The starting design is an 81-residue minibinder that rests its third and fourth helices against a flavin reductase family protein from a Rhodospirillaceae bacterium.

Target sequence: MALQTQNPVPVLPEFKDAMAEFPSGVTVATCRNARGEAYGATLSSVTSLSLDPPMVLACFARNSTTLQALYPGVSFRVHVLAEGQEDVAMAFAGRSSDKFANVDWHKDEAGPPRLKGCTLVLTCRVAHVIPGGDHMIVTGLVDDTQMAHDCRPLVYHRRRMGALPEL

Starting binder: MSEYREYSDEELRELLIKAIRIHTDASEEEAEKLVDFILNNEGWRENYMLMLNQGVEPDDDYSEWFISIAAEVLEVKEEKQ

Folding the sequences together gives this model.
């Protein structure tokens, strides 16, 4: 009958539990839309993509308001949060239009908002934004890196946030 | 179907016009202007070609997203002139 094709991809109920075992850094991406308004979102799907040219990949839910400000050529920043920044992670995981209200960042600096206190900040330009299931894959050319060696990265594992143990 | 296809500018224009007609109320003049904006910008043009190579169709929600953002960017650019 009618729509065949509507056989959806099978659901894999255990997938979320399985992925909770995969440890990740906790990151916040920031950008500005064409009118200069600031956006940001907490992400766990960020990874190195290429060394030459230097690139990263970041995945945003299709309904993310931050995604509306990410298009080819636009500048954005990716922040790897540090131990003690769990409140920053929560602030950018919500849906408030005032996500920056209680976050420490460089308000007078031009460009994508740069958060303070992070262990790593990447300044990037969007190369492509393409579909990936219920997300969009954003690839970014990395123009600059800022590293802080005196703090420990915030890690997400088994649905909990904590500092990376000493190796 | 697994090989990357290079679309000509004429092919890209036809597909974009179709998407704009499906998803917007743009006049013919507005649609042509938006397509020119997209195709004259290497990043936008390349992004659309990648979407097409992933099977995105003119009536797809991804096409709607793409043209909506491009239209917003163009509108802001024109306000600054």
């Amino acid at each position: 009958m009618a729509l065949q094709t509507q056989n959806p991809v099978p659901v894999l109920p255990e997938f979320k539990d399985a992925m909770a075992e995969f440890p990740s850094g906790v990151t916040v991406a920031t950008c500005r839309n064409a009118r200069g308004e600031a956006y940001g979102a907490t992400l766990s799907s960020v990874t190195s993509l290429s060394l030459d040219p230097p690139m990263v990949l970041a995945c945003f839910a299709r309904n993310s308001t931050t995604l509306q400000a990410l298009y080819p050529g636009v500048s954005f920043r990716v922040h790897v949060l540090a131990e003690g920044q769990e409140d920053v992670a929560m602030a950018f995981a919500g849906r408030s239009s005032d996500k920056f209200a209680n976050v420490d960042w460089h308000k007078d600096e031009a460009g994508p908002p740069r958060l303070k206190g992070c262990t790593l900040v990447l300044t990037c330009r969007v190369a492509h934004v393409i579909p990936g299931g219920d997300h969009m894959i954003v690839t970014g050319l990395v123009d600059d890196t800022q590293m802080a060696h005196d703090c420990r990265p915030l890690v997400y594992h088994r649905r909990r946030m904590g500092a990376l143990p000493e190796l | 179907m697994s090989e990357y296809r290079e679309y000509s500018d004429e092919e890209l224009r036809e597909l974009l016009i179709k998407a704009i007609r499906i998803h917007t109320d743009a006049s013919e003049e507005e649609a042509e202007k938006l397509v020119d904006f997209i195709l004259n910008n290497e990043g936008w043009r390349e992004n659309y070609m990648l979407m097409l190579n992933q099977g995105v169709e003119p009536d797809d929600d991804y096409s709607e997203w793409f043209i909506s953002i491009a239209a917003e960017v163009l509108e802001v650019k024109e306000e600054k002139q």

Every structure and outcome here is a computational prediction, untested by experiment.

On binder helix 3, W44, E46, N47, L50 and Q54 run from the target's Y71 and P72 along its strand at H128 to I130. On helix 4, Y62 and W65 sit by target M136, I69 and V73 meet target Y71, and E72, V76 and E79 reach the target loop carrying R35. All mutations are in the binder.

## Variant 1: L50F+V56I

What does L50F+V56I do to the starting design? Computed binding goes down sharply. L50 lies against target H128, and phenylalanine extends that contact to I130, while loop position 56 only grazes target P131 with either side chain. These contacts do not explain the drop.

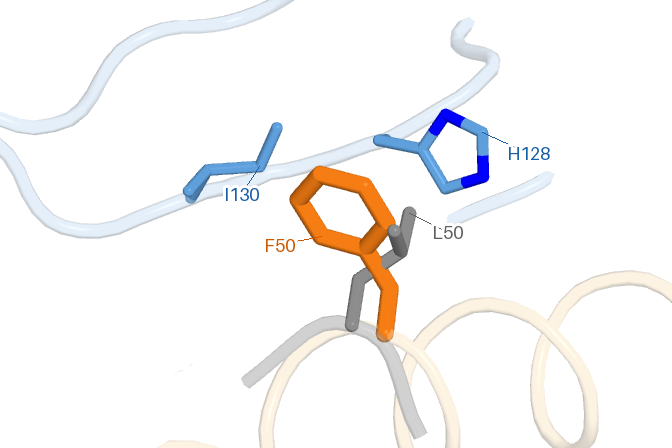
L50F beside target H128 and I130, with the old side chain in gray, the new one in orange and target residues in blue. The close-ups each come from a single predicted structure, whose polar contacts are dashed; the text goes by what most predictions agree on, which may be fewer bonds.

## Variant 2: G43A+N47R

How does G43A+N47R fare on helix 3? It underperforms badly in silico, and no reliable bound arrangement emerges. Originally, G43 just brushes target P72, while N47 rests on that proline and hydrogen-bonds to the target's V129 backbone. Arginine may be too long to reproduce this bond, though alanine's added methyl could also interfere.

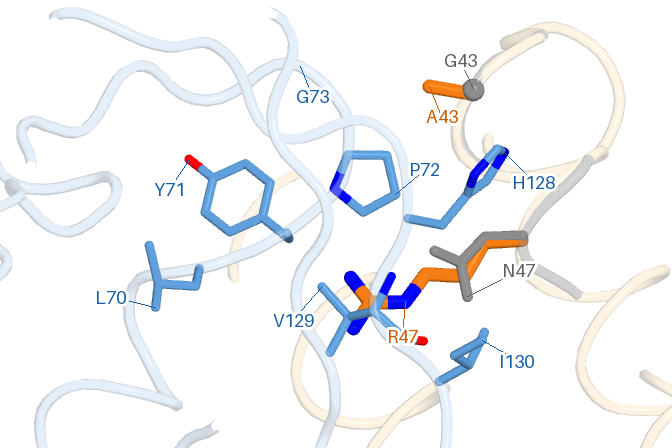
G43A+N47R laid onto the earlier design's pose, near target P72, H128 and V129.

## Variant 3: N47H+L50H

What happens when N47H+L50H introduces two histidines? Computed binding falls far below that of the start, and the binder's placement becomes uncertain. One ring replaces the amide bonded to target V129, and the other replaces the leucine against target H128. Either altered hydrogen-bond geometry or poorer nonpolar packing could be responsible.

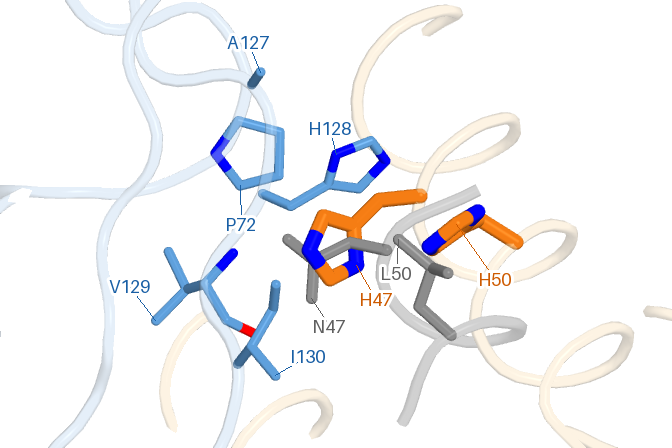
N47H+L50H with target P72 and the strand from A127 to I130.

## Variant 4: N47Q+K80I

Where does N47Q+K80I leave the design? It underperforms the start in silico. Glutamine keeps the contact with target P72 and the bond to V129, and position 80 still hardly reaches target A34.

Elsewhere, binder L50 gains target I130 and binder Y62 bonds to the V129 backbone, but binder E46, Y62 and W65 lose their packing against target H128, R62 and M136, respectively. The longer amide may keep its bond by shifting the surrounding interface.

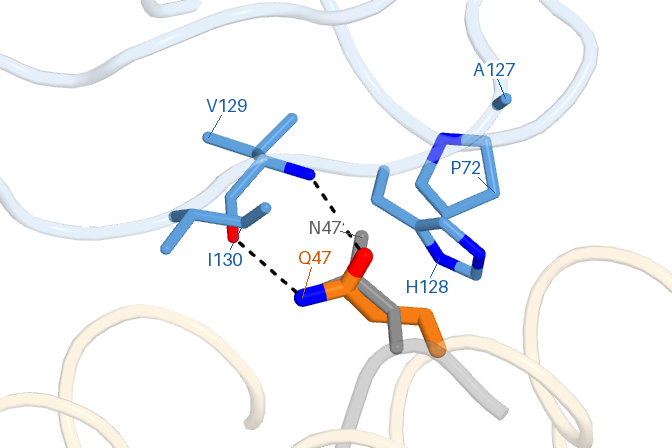
N47Q beside target P72, H128 and V129.

## Variant 5: N47V+I69H

What comes of changing both interface helices with N47V+I69H? Computed binding goes down steeply, leaving no dependable picture of the complex. Valine's side chain cannot hydrogen-bond to target V129, and histidine puts a polar ring where I69 lay against target Q68 and Y71. Both are plausible costs that this pair cannot separate.

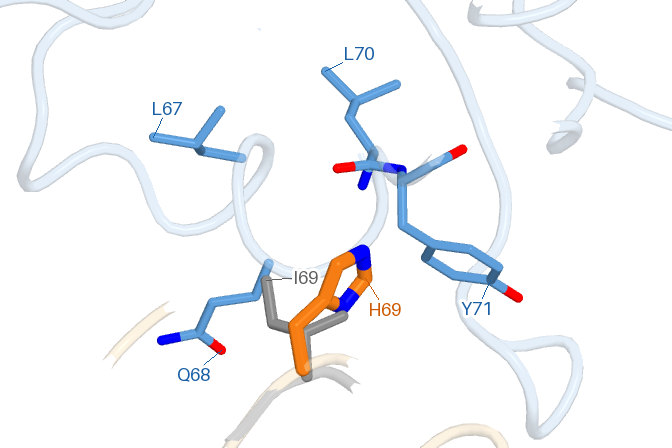
I69H overlaid on the earlier design's pose, near target Q68 and Y71.

## Variant 6: V56A+E79D

How do the shorter side chains of V56A+E79D perform? They underperform the starting residues in silico. Alanine gives up a faint touch on target P131, and aspartate loses the salt bridge to target R35. Aspartate carries the same charge as glutamate, so the missing bridge probably reflects its shorter reach.

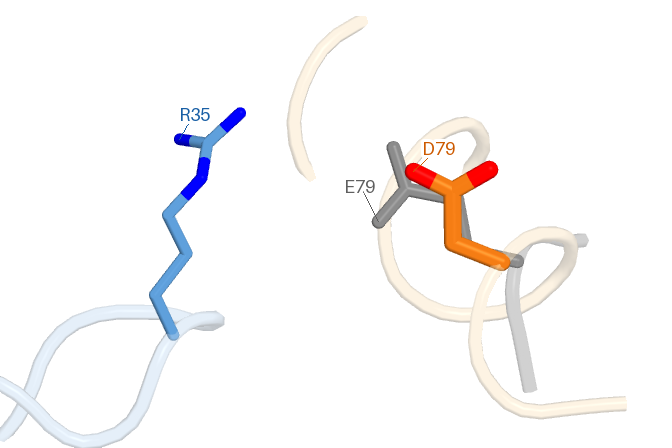
E79D and target R35.

## Variant 7: W44F+N47T

What is the effect of W44F+N47T? Computed binding drops a long way, and the binder cannot be placed with confidence. W44 originally covers target Y71 and P72, and phenylalanine offers less aromatic surface for that job. Threonine is polar, but its hydroxyl may fall short of the target backbone that N47 reaches.

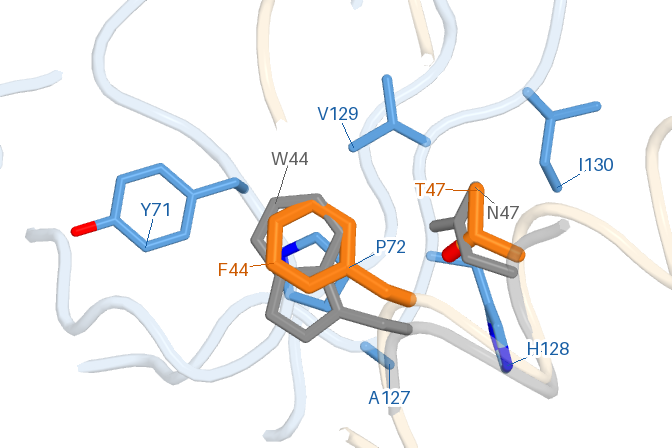
W44F+N47T with target Y71, P72 and V129.

## Variant 8: Y62D+E79H

Which way does Y62D+E79H move computed binding? It goes down. Binder Y62 lies against target R62, P131 and M136, with hydrogen bonds to R62 and the G133 backbone. Aspartate forms a salt bridge with that arginine and keeps P131, but lets go of M136 and G133.

H79 loses the bridge to target R35, while binder K80 gains a bond to the target's A34 backbone. The new polar contacts apparently do not repay the losses.

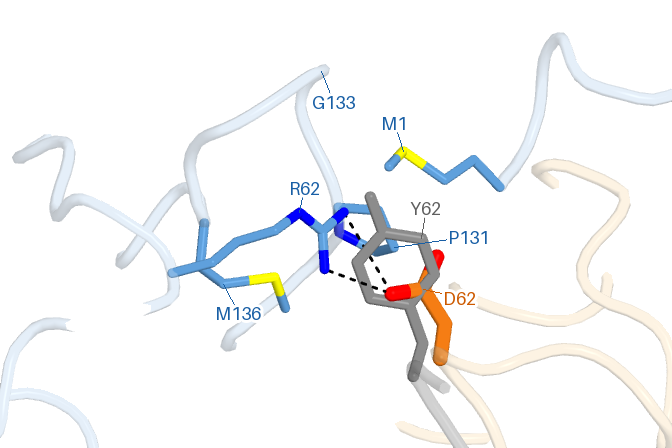
Y62D among target R62, P131, G133 and M136.

## Variant 9: L50I+W65Q

How does L50I+W65Q compare with the start? It outperforms it in silico and becomes the best design so far, so both mutations carry forward. I50 keeps target H128 and adds I130. Q65 gives up tryptophan's packing against target V129 and M136, only skimming R62, L67 and M136. Binder E75 also gains a salt bridge to target R35.

Compact isoleucine may suit the strand, or removing the bulky tryptophan may let helix 4 settle. F50 also reached target I130, so that contact alone is no guarantee of a gain.

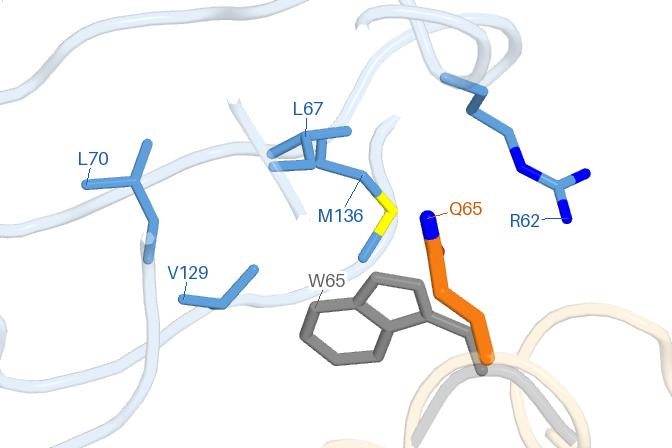
W65Q near target R62, L67, V129 and M136.

## Variant 10: D61E+V73L

What does the conservative pair D61E+V73L do on this new background? Computed binding goes down heavily, with no trustworthy bound structure. D61 scarcely meets target R62, whereas V73 sits directly against target Y71. That makes crowding by the larger leucine the likelier cause, although the effect is not isolated.

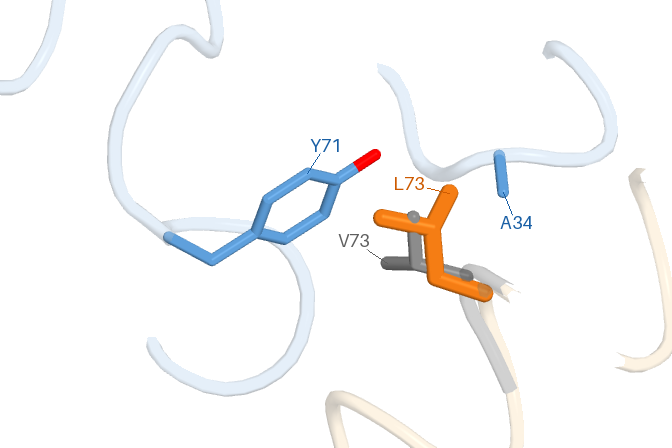
V73L beside target A34 and Y71.

## Variant 11: Q54W+E72D

What follows from Q54W+E72D? The variant underperforms the best design so far in silico. In that design, Q54 hydrogen-bonds to the target's P131 backbone, and tryptophan keeps the bond while adding contact with I130. However, D72 no longer holds target R35, and binder E75 loses its bridge too. Those electrostatic losses may outweigh the extra packing.

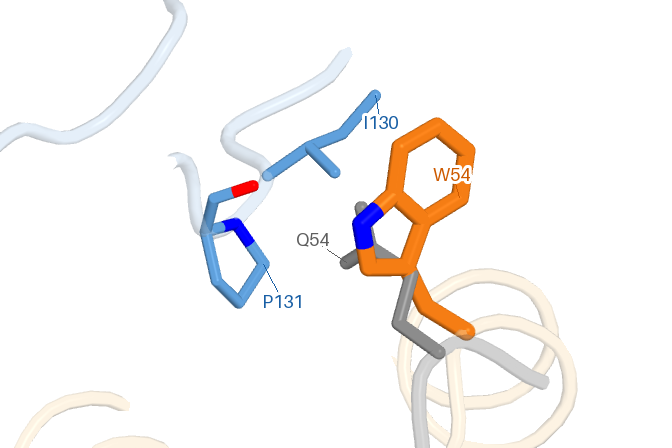
Q54W with target I130 and P131.

## Variant 12: E72M+V73P

How does the design respond to E72M+V73P on helix 4? Computed binding plunges, and where the binder sits is unclear. Methionine removes a charge that paired with target R35. Proline replaces the valine against target Y71 and, lacking a backbone amide hydrogen, may also distort the helix.

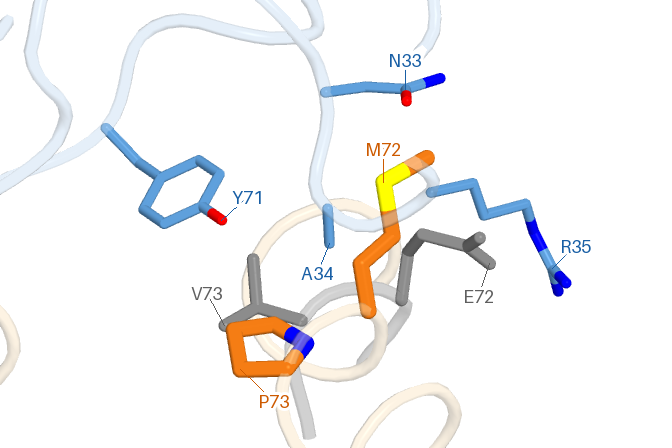
E72M+V73P near target A34, R35 and Y71.

## Variant 13: E46Q+V73I

What about the close substitutions in E46Q+V73I? They underperform by a wide margin in silico. E46 rests against target H128 and hydrogen-bonds to it, but neutral glutamine makes only glancing contact. I73 still meets target Y71, yet binder Q54 loses its bond to target P131 and binder E75 its bridge to target R35. Such scattered losses suggest that the missing charge or the added bulk shifts the binder.

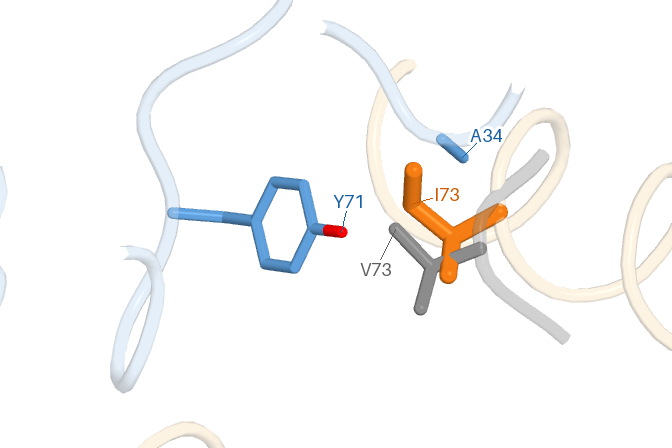
V73I beside target A34 and Y71.

## Variant 14: Q54L+Y62V

What happens when Q54L+Y62V brings in two aliphatic side chains? Computed binding goes up, and both mutations join the best design so far. L54 trades the backbone bond to target P131 for packing against I130 and P131. V62 keeps target P131 and M136 while giving up R62 and the bond to G133.

Binder V56 now settles onto target P131, although binder N47 loses a contact with target H128. A closer nonpolar fit around P131 plausibly outweighs the lost hydrogen bonds, but neither mutation can take the credit alone.

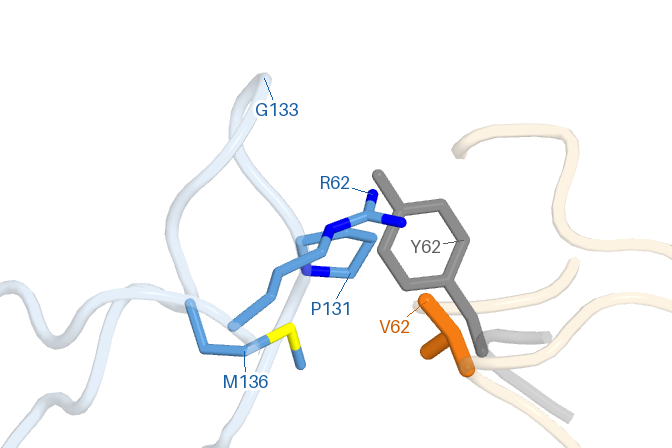
Y62V among target R62, P131, G133 and M136.

## Variant 15: L54Q+Q65W

What does restoring two starting residues with L54Q+Q65W do? It underperforms the best design so far in silico. Q54 still lies against target I130 and P131, and W65 regains target V129 and M136, so lost contacts do not explain the result. Glutamine may suit that nonpolar surface less well than leucine, or tryptophan's bulk may hinder the fit.

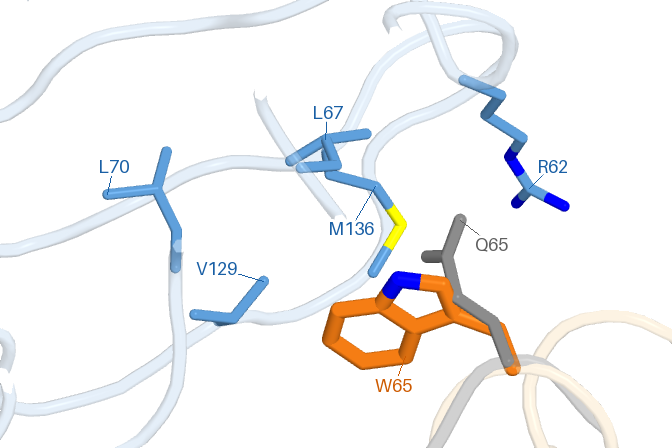
Q65W near target R62, L67, V129 and M136.

## The final design and what the target favors

The best design overall is variant 14, which carries L50I+Q54L+Y62V+W65Q and far outperforms the start in silico, with a confidently predicted interface.

Final binder: MSEYREYSDEELRELLIKAIRIHTDASEEEAEKLVDFILNNEGWRENYMIMLNLGVEPDDDVSEQFISIAAEVLEVKEEKQ

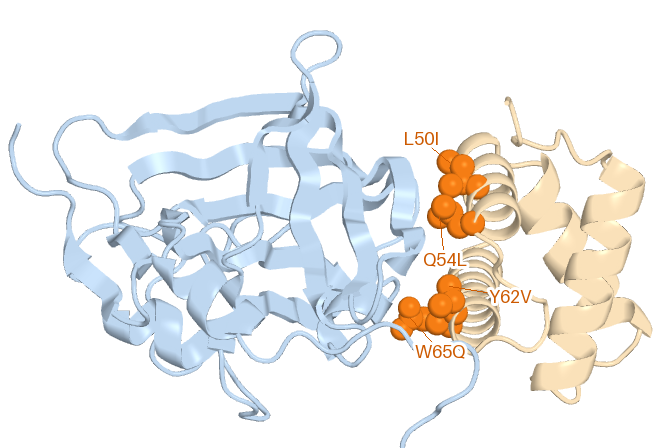
The final complex, with the target in pale blue, the binder in pale orange and the side chains that differ from the start as orange spheres.

The predictions favor aliphatic side chains over the target's H128, I130, P131 and M136, supplied by binder I50, L54, V56 and V62, with glutamine in place of tryptophan at binder position 65. Because the mutations come in pairs, these individual preferences remain inferences.

Around target Y71 and P72, the favored binder keeps a large aromatic at W44 and branched nonpolar residues at I69 and V73. Its short amide at N47 bonds to the target's V129 backbone, and its acid at E46 bonds to target H128. At target R35, it offers the long acidic side chains of E72, E75 and E79, with V76 packed alongside.

The predictions argue against replacing binder N47, putting rings at position 50, enlarging V73 or making it proline, and shortening or neutralizing the interface glutamates, since every variant containing such a change underperforms in silico.